The target is a META domain-containing protein from the bacterium Demequina, and the sequence used here may represent just one domain of it.

Target sequence: MAVTTRWIAASAAGLVLMMSGCSSSTAPDPVGTWGAADNANPQLILSSDGTVTGTDGCNTLNGNWTLEGDTVEFGPFASTRMACPDVDTWLANAVSATIDFDAMHLMDSTGAQLGTLDKQES

The binder is a helical minibinder of 68 residues.

Starting sequence: SLAQQINRYIFNFYKYGSQLPDDDFKNSPEYQSAMARMQEIGDMSEEELEEFYEEMEALHEELQRRLQ

This is the structural model for those sequences.
Amino acid sequence: MAVTTRWIAASAAGLVLMMSGCSSSTAPDPVGTWGAADNANPQLILSSDGTVTGTDGCNTLNGNWTLEGDTVEFGPFASTRMACPDVDTWLANAVSATIDFDAMHLMDSTGAQLGTLDKQES
Amino acid sequence: SLAQQINRYIFNFYKYGSQLPDDDFKNSPEYQSAMARMQEIGDMSEEELEEFYEEMEALHEELQRRLQ
């Protein structure tokens, strides 16, 4: 009696396998250059050694990054101390980021979104 | 602005300095002196910033020559 193969439930096995595939978050790759190169534009360069060099459009930033789950955590930035009254220096306040393939979304210490930097191909 | 232009040079020194085949640029007295002066950039007068900008421009030209 081959009626017991009704539990082949390929549909049920398929559902279980699809739950494994429902882990839709691929580990982000923070390494790279984020933001367009321009005098006033903010930019971050994350290196595989865990260092960050960047600019908020007015000052040069240096720090470190780590990956905590899907969230990039920045250490405190060391910064030059020039004044640029016509530049929005929002990037200097960043403490964390999430990555959405080709976009980095930066947040401040309260979790508020500061801005977004697009990944650069070079 | 002058500050933004100086900042772009400072950032480029960090960004492109690691691409050089040796450390001669970063070990030069001119570079080391400029990086030390940079720490007091917020206290510079406009005249001092213009002089510093000229130093940074010269260092940037040297960096560009070495990158080729």

The site spans strands and neighboring loops. The target's strands supply a largely uncharged surface that includes Q43, I45, T53, G54, T55, T60 and N62, while its loops contribute G57 to N59, T80 to C84, and V87, among others. At the start, the binder's first helix lays N7, I10, F11, Y14 and K15 across the strands, and its second helix brings M38 and I41 against target T80 and M82.

All structures and effects on binding here are computed, not measured, and reflect how a structure prediction model judges each interface. Each variant is compared with the parent sequence, meaning the best design up to that point.

## Variant 1: Q39→V

With Q39→V in the second helix, the modelled interface improves. The glutamine only grazes target R81, and the valine lightly brushes S79 and R81, so direct contact explains little. The binder does shift, however: its N7 gives up a hydrogen bond to target T55 and gains bonds to T80 and the C58 backbone. A compact nonpolar side chain may seat more easily at this edge. V39 is carried forward.

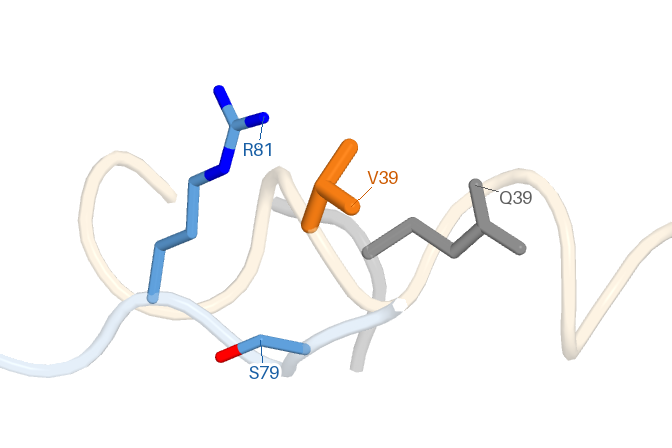
Binder Q39→V beside target S79 and R81, with the old side chain gray, the new one orange and target residues blue. In every panel, a dashed line is a polar contact in that particular model; only those that persist from model to model count as bonds in the text.

## Variant 2: S18→P

S18→P, in the first helix, is predicted to bind far worse. The serine has only a glancing contact with target S47, too little to explain why the variant cannot be placed reliably. Proline lacks a backbone NH and may disturb the helix in this particular sequence.

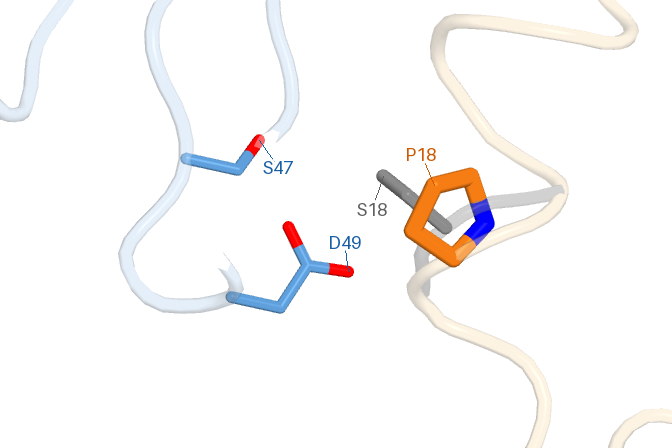
Binder S18→P, laid onto the parent's pose, near target S47 and D49.

## Variant 3: F11→N

Predicted affinity is much lower with F11→N. The parent's phenylalanine lies against target T53, G54 and T60, whereas the variant has no dependable pose. Glycine leaves room for a flat ring to approach the strand, and threonine methyl groups offer nonpolar contact. A small polar amide probably cannot cover that surface.

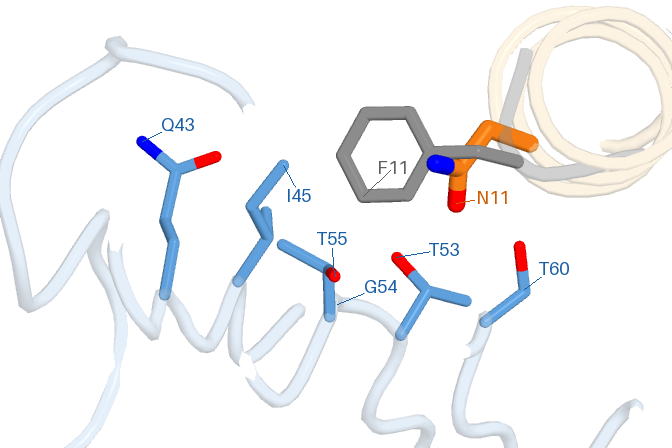
Binder F11→N with target Q43, I45, T53, G54, T55 and T60.

## Variant 4: N7→E

The modelled interface deteriorates with N7→E. The asparagine hydrogen-bonds to target T60, T80 and the backbones of C58 and T60. Glutamate keeps the bonds to T60 and still touches T80 and M82, but loses the bonds to C58 and T80. An amide both donates and accepts hydrogen bonds, while a carboxylate only accepts, so the longer, charged side chain is probably a poorer match.

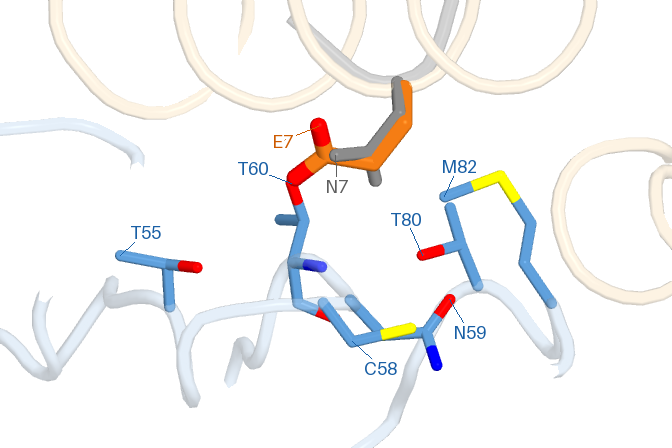
Binder N7→E among target T55, C58, N59, T60, T80 and M82.

## Variant 5: N7→D, R8→K, F11→L and M38→Y

Together, N7→D, R8→K, F11→L and M38→Y are predicted to bind much worse, and no trustworthy pose emerges. The substitutions remove the amide at binder position 7, the ring at 11 and the methionine that rests on target A78 to T80; R8 only skims target N39. Several disruptions are plausible, and none can be singled out.

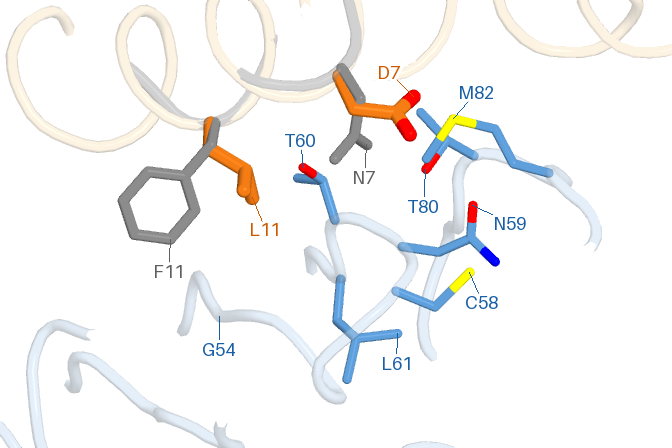
Binder N7→D and F11→L, laid onto the parent's pose, with target G54, C58, N59, T60, L61, T80 and M82.

## Variant 6: V39→T

V39→T lowers predicted affinity. Threonine has nearly the shape of valine, with a hydroxyl replacing a methyl, yet it keeps no consistent contact with target S79 or R81. Binder N7 also trades its bonds to target T80 and the C58 backbone for one to T55. The comparison suggests that nonpolar character matters at binder position 39.

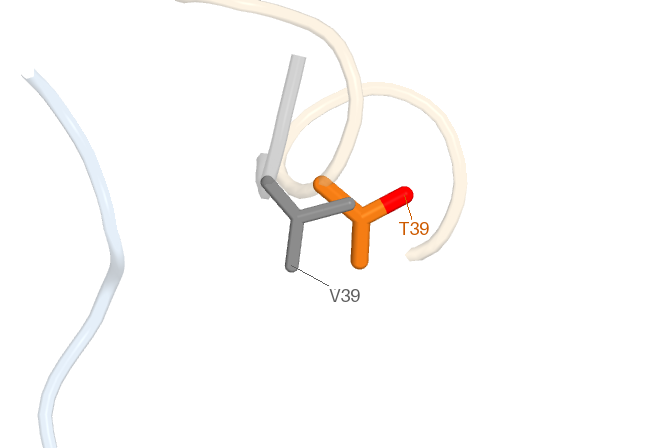
Binder V39→T, with the parent laid onto the new pose and no target residue close enough to draw.

## Variant 7: V39→N

The binder is predicted to bind worse with V39→N. Where valine merely brushes target R81, asparagine forms a hydrogen bond to it, but the pose shifts and binder N7 rearranges much as it does with threonine. A bond at an exposed edge competes with water and may be worth little. Valine stays, having fared better than each polar residue tried here.

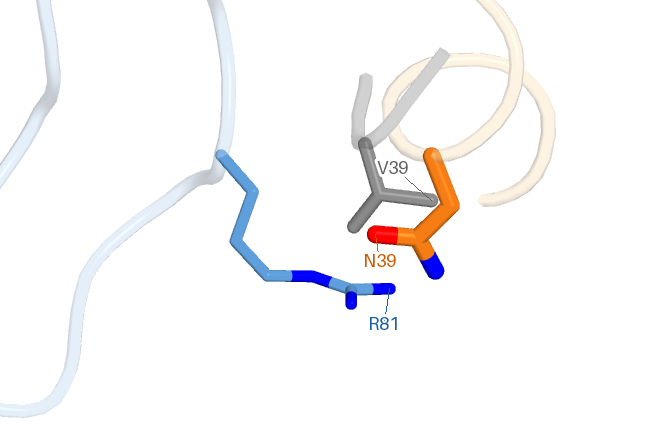
Binder V39→N beside target R81, with the parent laid onto the new pose.

## Variant 8: R8→F, F11→M, M38→Y and G42→A

Combining R8→F, F11→M, M38→Y and G42→A makes the modelled interface deteriorate sharply. Binder F8, like the arginine, hardly reaches target N39. M11 contacts target I45, G54 and T55 in place of the ring's T53, G54 and T60, and A42 presses on target R81 and M82. Y38 now hydrogen-bonds to target T60, while binder N7 loses its bonds to that residue. The tyrosine may be competing for T60, though the group does not isolate a cause.

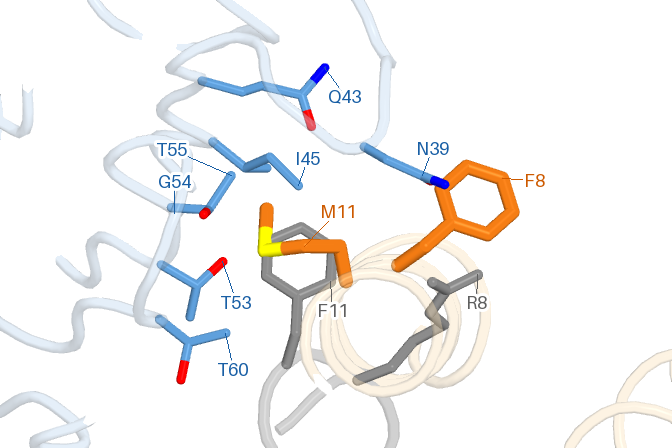
Binder F11→M and R8→F with target N39, Q43, I45, T53, G54, T55 and T60.

## Variant 9: Y14→F

Predicted affinity is higher with Y14→F. Both rings rest against target T53, T60 and N62, so the contacts do not explain the gain. The tyrosine hydroxyl has no steady hydrogen bond to the target, and removing it may spare the cost of drawing a polar group out of water. F14 joins the parent sequence.

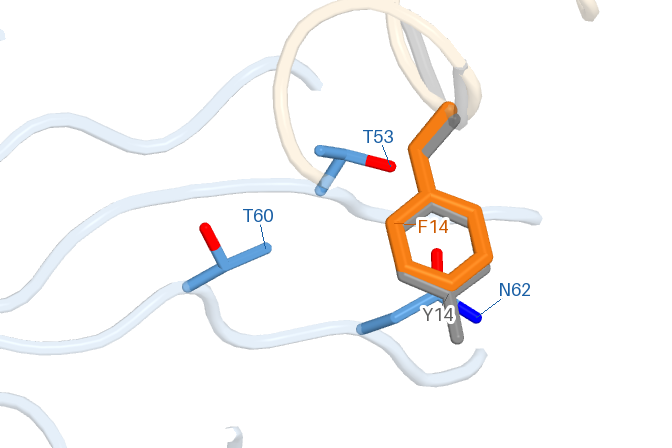
Binder Y14→F against target T53, T60 and N62.

## Variant 10: S18→Y

With S18→Y, the modelled interface deteriorates. The serine scarcely meets target S47, whereas tyrosine reaches T51 and hydrogen-bonds to N62. Meanwhile, binder N7 loses contact with target N59. Accommodating a bulky ring at the periphery may disturb the fit further along the helix.

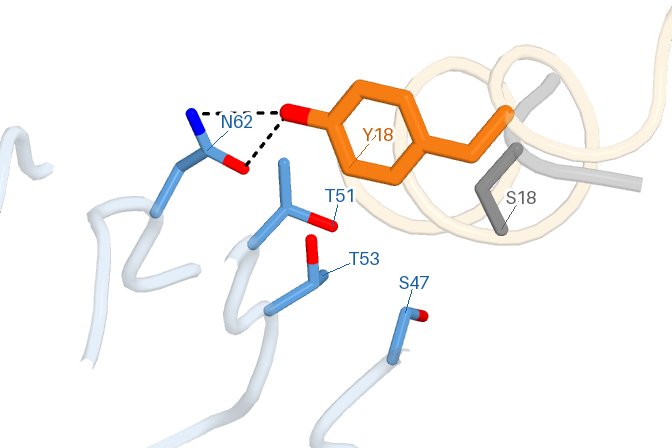
Binder S18→Y with target S47, T51, T53 and N62.

## Variant 11: M38→L

M38→L is predicted to bind worse. Methionine lies along target A78, S79 and T80, but leucine makes only faint contact with T80, and the pose shifts. Both are hydrophobic, so the likely difference is shape: the unbranched, flexible methionine can follow a loop that the shorter leucine struggles to reach.

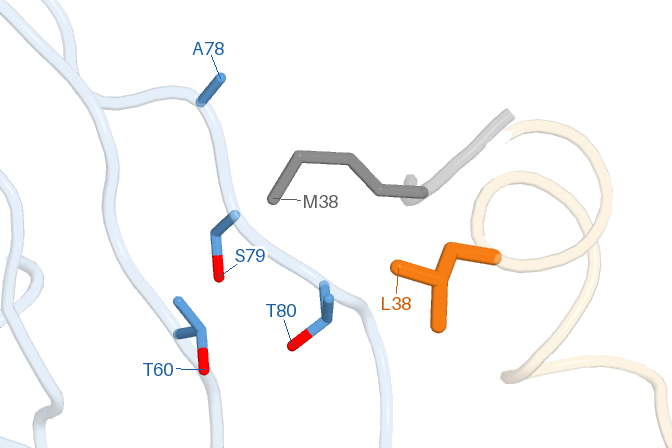
Binder M38→L with target T60, A78, S79 and T80.

## Variant 12: K15→T

Predicted affinity falls with K15→T. Lysine leans on target I45, while threonine only skims I45 and T53. Binder F11 picks up contact with I45, but binder I10 loses target T60. Lysine's long hydrocarbon stem probably serves as a nonpolar contact that the shorter threonine cannot supply.

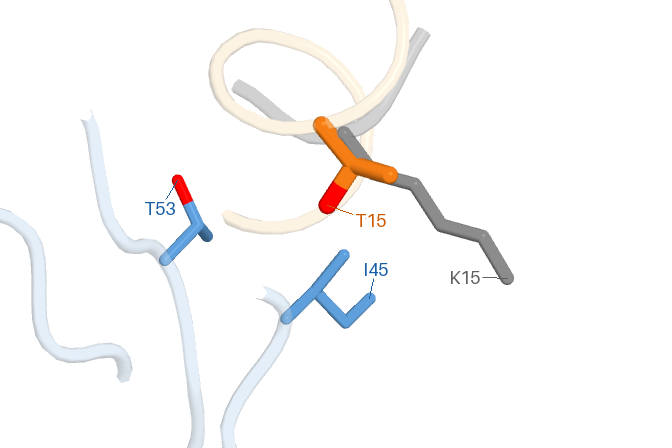
Binder K15→T near target I45 and T53.

## Variant 13: R8→M, F13→L, S18→P and E51→A

The modelled interface improves when R8→M, F13→L, S18→P and E51→A arrive together. Binder M8 grazes target N39 as the arginine does, and L13, P18 and A51 have no lasting target contact. Elsewhere, binder Q4 gains contact with target V87 and binder I6 with M82, while binder N7 bonds to target T55 instead of T80 and the C58 backbone.

The effect is presumably indirect, and no single substitution can take the credit. Similar N7 rearrangements accompany lower predicted affinity in earlier variants, so that pattern alone explains little. P18, very costly by itself in an earlier parent, is tolerated in this sequence. All four substitutions are carried forward.

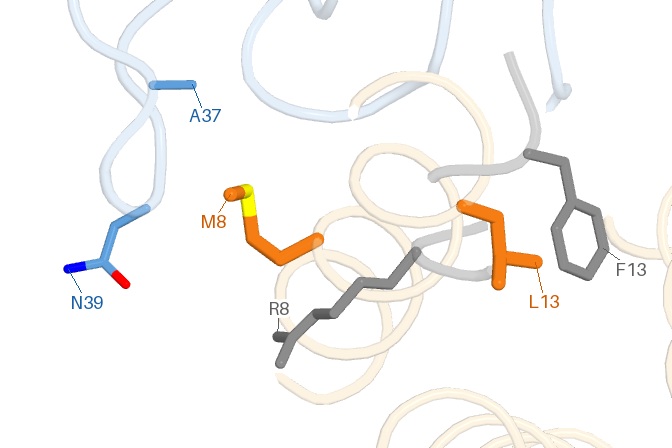
Binder R8→M and F13→L, with target A37 and N39.

## Variant 14: G42→A

G42→A, in the second helix, is predicted to bind far worse. Glycine and alanine both make only marginal contact with target R81, so the contacts leave the loss unexplained. The added methyl may crowd the approach to the loop or alter how the binder's helices fit together.

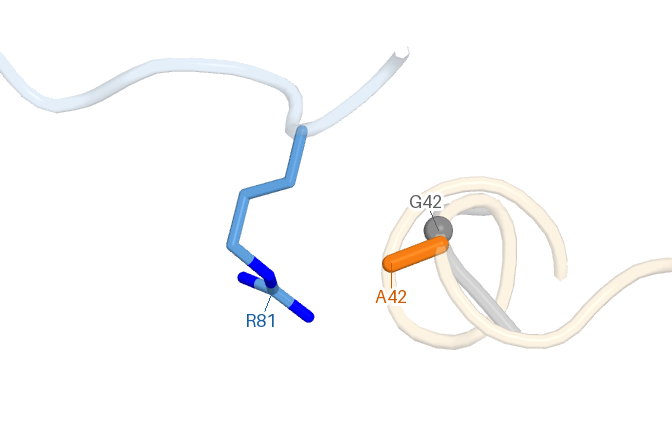
Binder G42→A beside target R81.

## Variant 15: I10→Y

Predicted affinity drops steeply with I10→Y. Tyrosine touches target T60 and T80 just as isoleucine does, but its neighbors suffer: binder F11 loses target I45 and its backbone hydrogen bond to T60, and binder F14 also loses T60. The larger ring probably props the helix away from the strands.

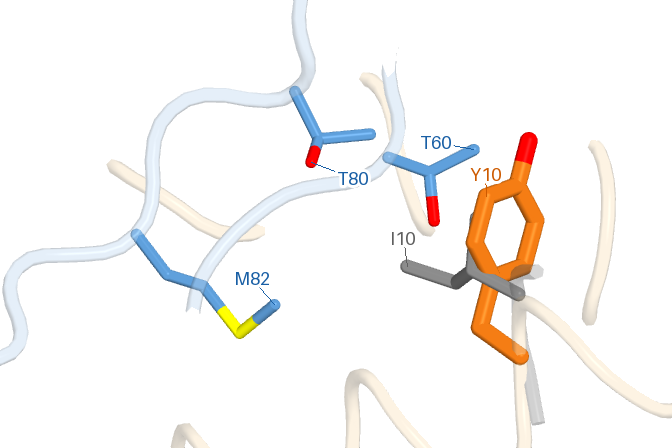
Binder I10→Y with target T60, T80 and M82.

## Variant 16: A3→R, F14→H, V39→N and I41→T

With A3→R, F14→H, V39→N and I41→T, predicted affinity is far lower and the binder finds no reliable placement. In the parent, binder A3 and I41 flank target M82, F14 covers target T53, T60 and N62, and the V39 backbone bonds to target R81. Each substitution makes a nonpolar position more polar, which plausibly weakens the packing, but only V39→N has been tested alone.

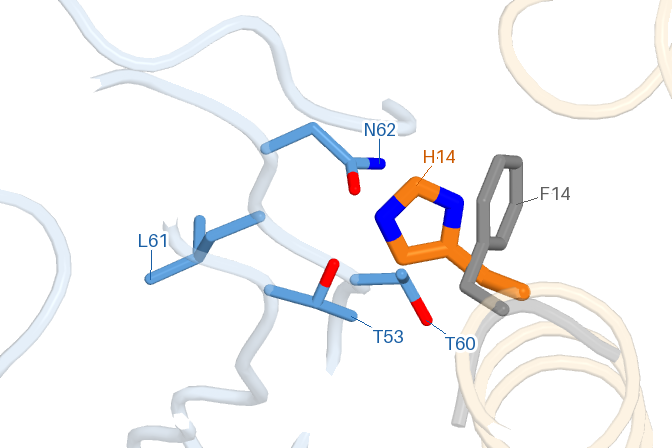
Binder F14→H, laid onto the parent's pose, with target T53, T60, L61 and N62.

## What the predictions favor

The best design overall is variant 13, which carries R8→M, F13→L, Y14→F, S18→P, Q39→V and E51→A. It is predicted to bind far better than the starting sequence, and its interface is modelled with confidence.

Final sequence: SLAQQINMYIFNLFKYGPQLPDDDFKNSPEYQSAMARMVEIGDMSEEELEAFYEEMEALHEELQRRLQ

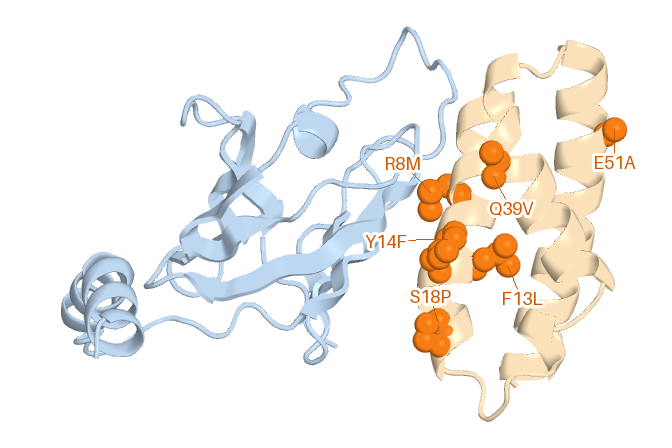
The final complex, with the target pale blue, the binder pale orange and side chains that differ from the start as orange spheres.

On the target's strands, the predictions favor nonpolar cover around a precise polar contact. Binder position 7 suits a neutral amide that hydrogen-bonds to target T60 and its neighbors. Phenylalanine is favored at binder position 11, over target G54, and at 14, beside target T53 and N62. Position 10 suits the compact isoleucine, and 15 a long side chain such as lysine, which in the final design reaches target I45 and bonds to Q43.

Along the target's loops, the predictions favor binder M38 against T80, valine at binder position 39 and glycine at 42. Binder A3, I6 and I41 surround target M82, though none is tested individually.

The predictions disfavor an acid at binder position 7, small polar residues at 11, 15 or 39, leucine at 38, and added bulk at 10 or 42. At 18, tyrosine fares worse and proline depends on the surrounding sequence. A new hydrogen bond at the edge of this site is not, by itself, a reason to expect tighter binding.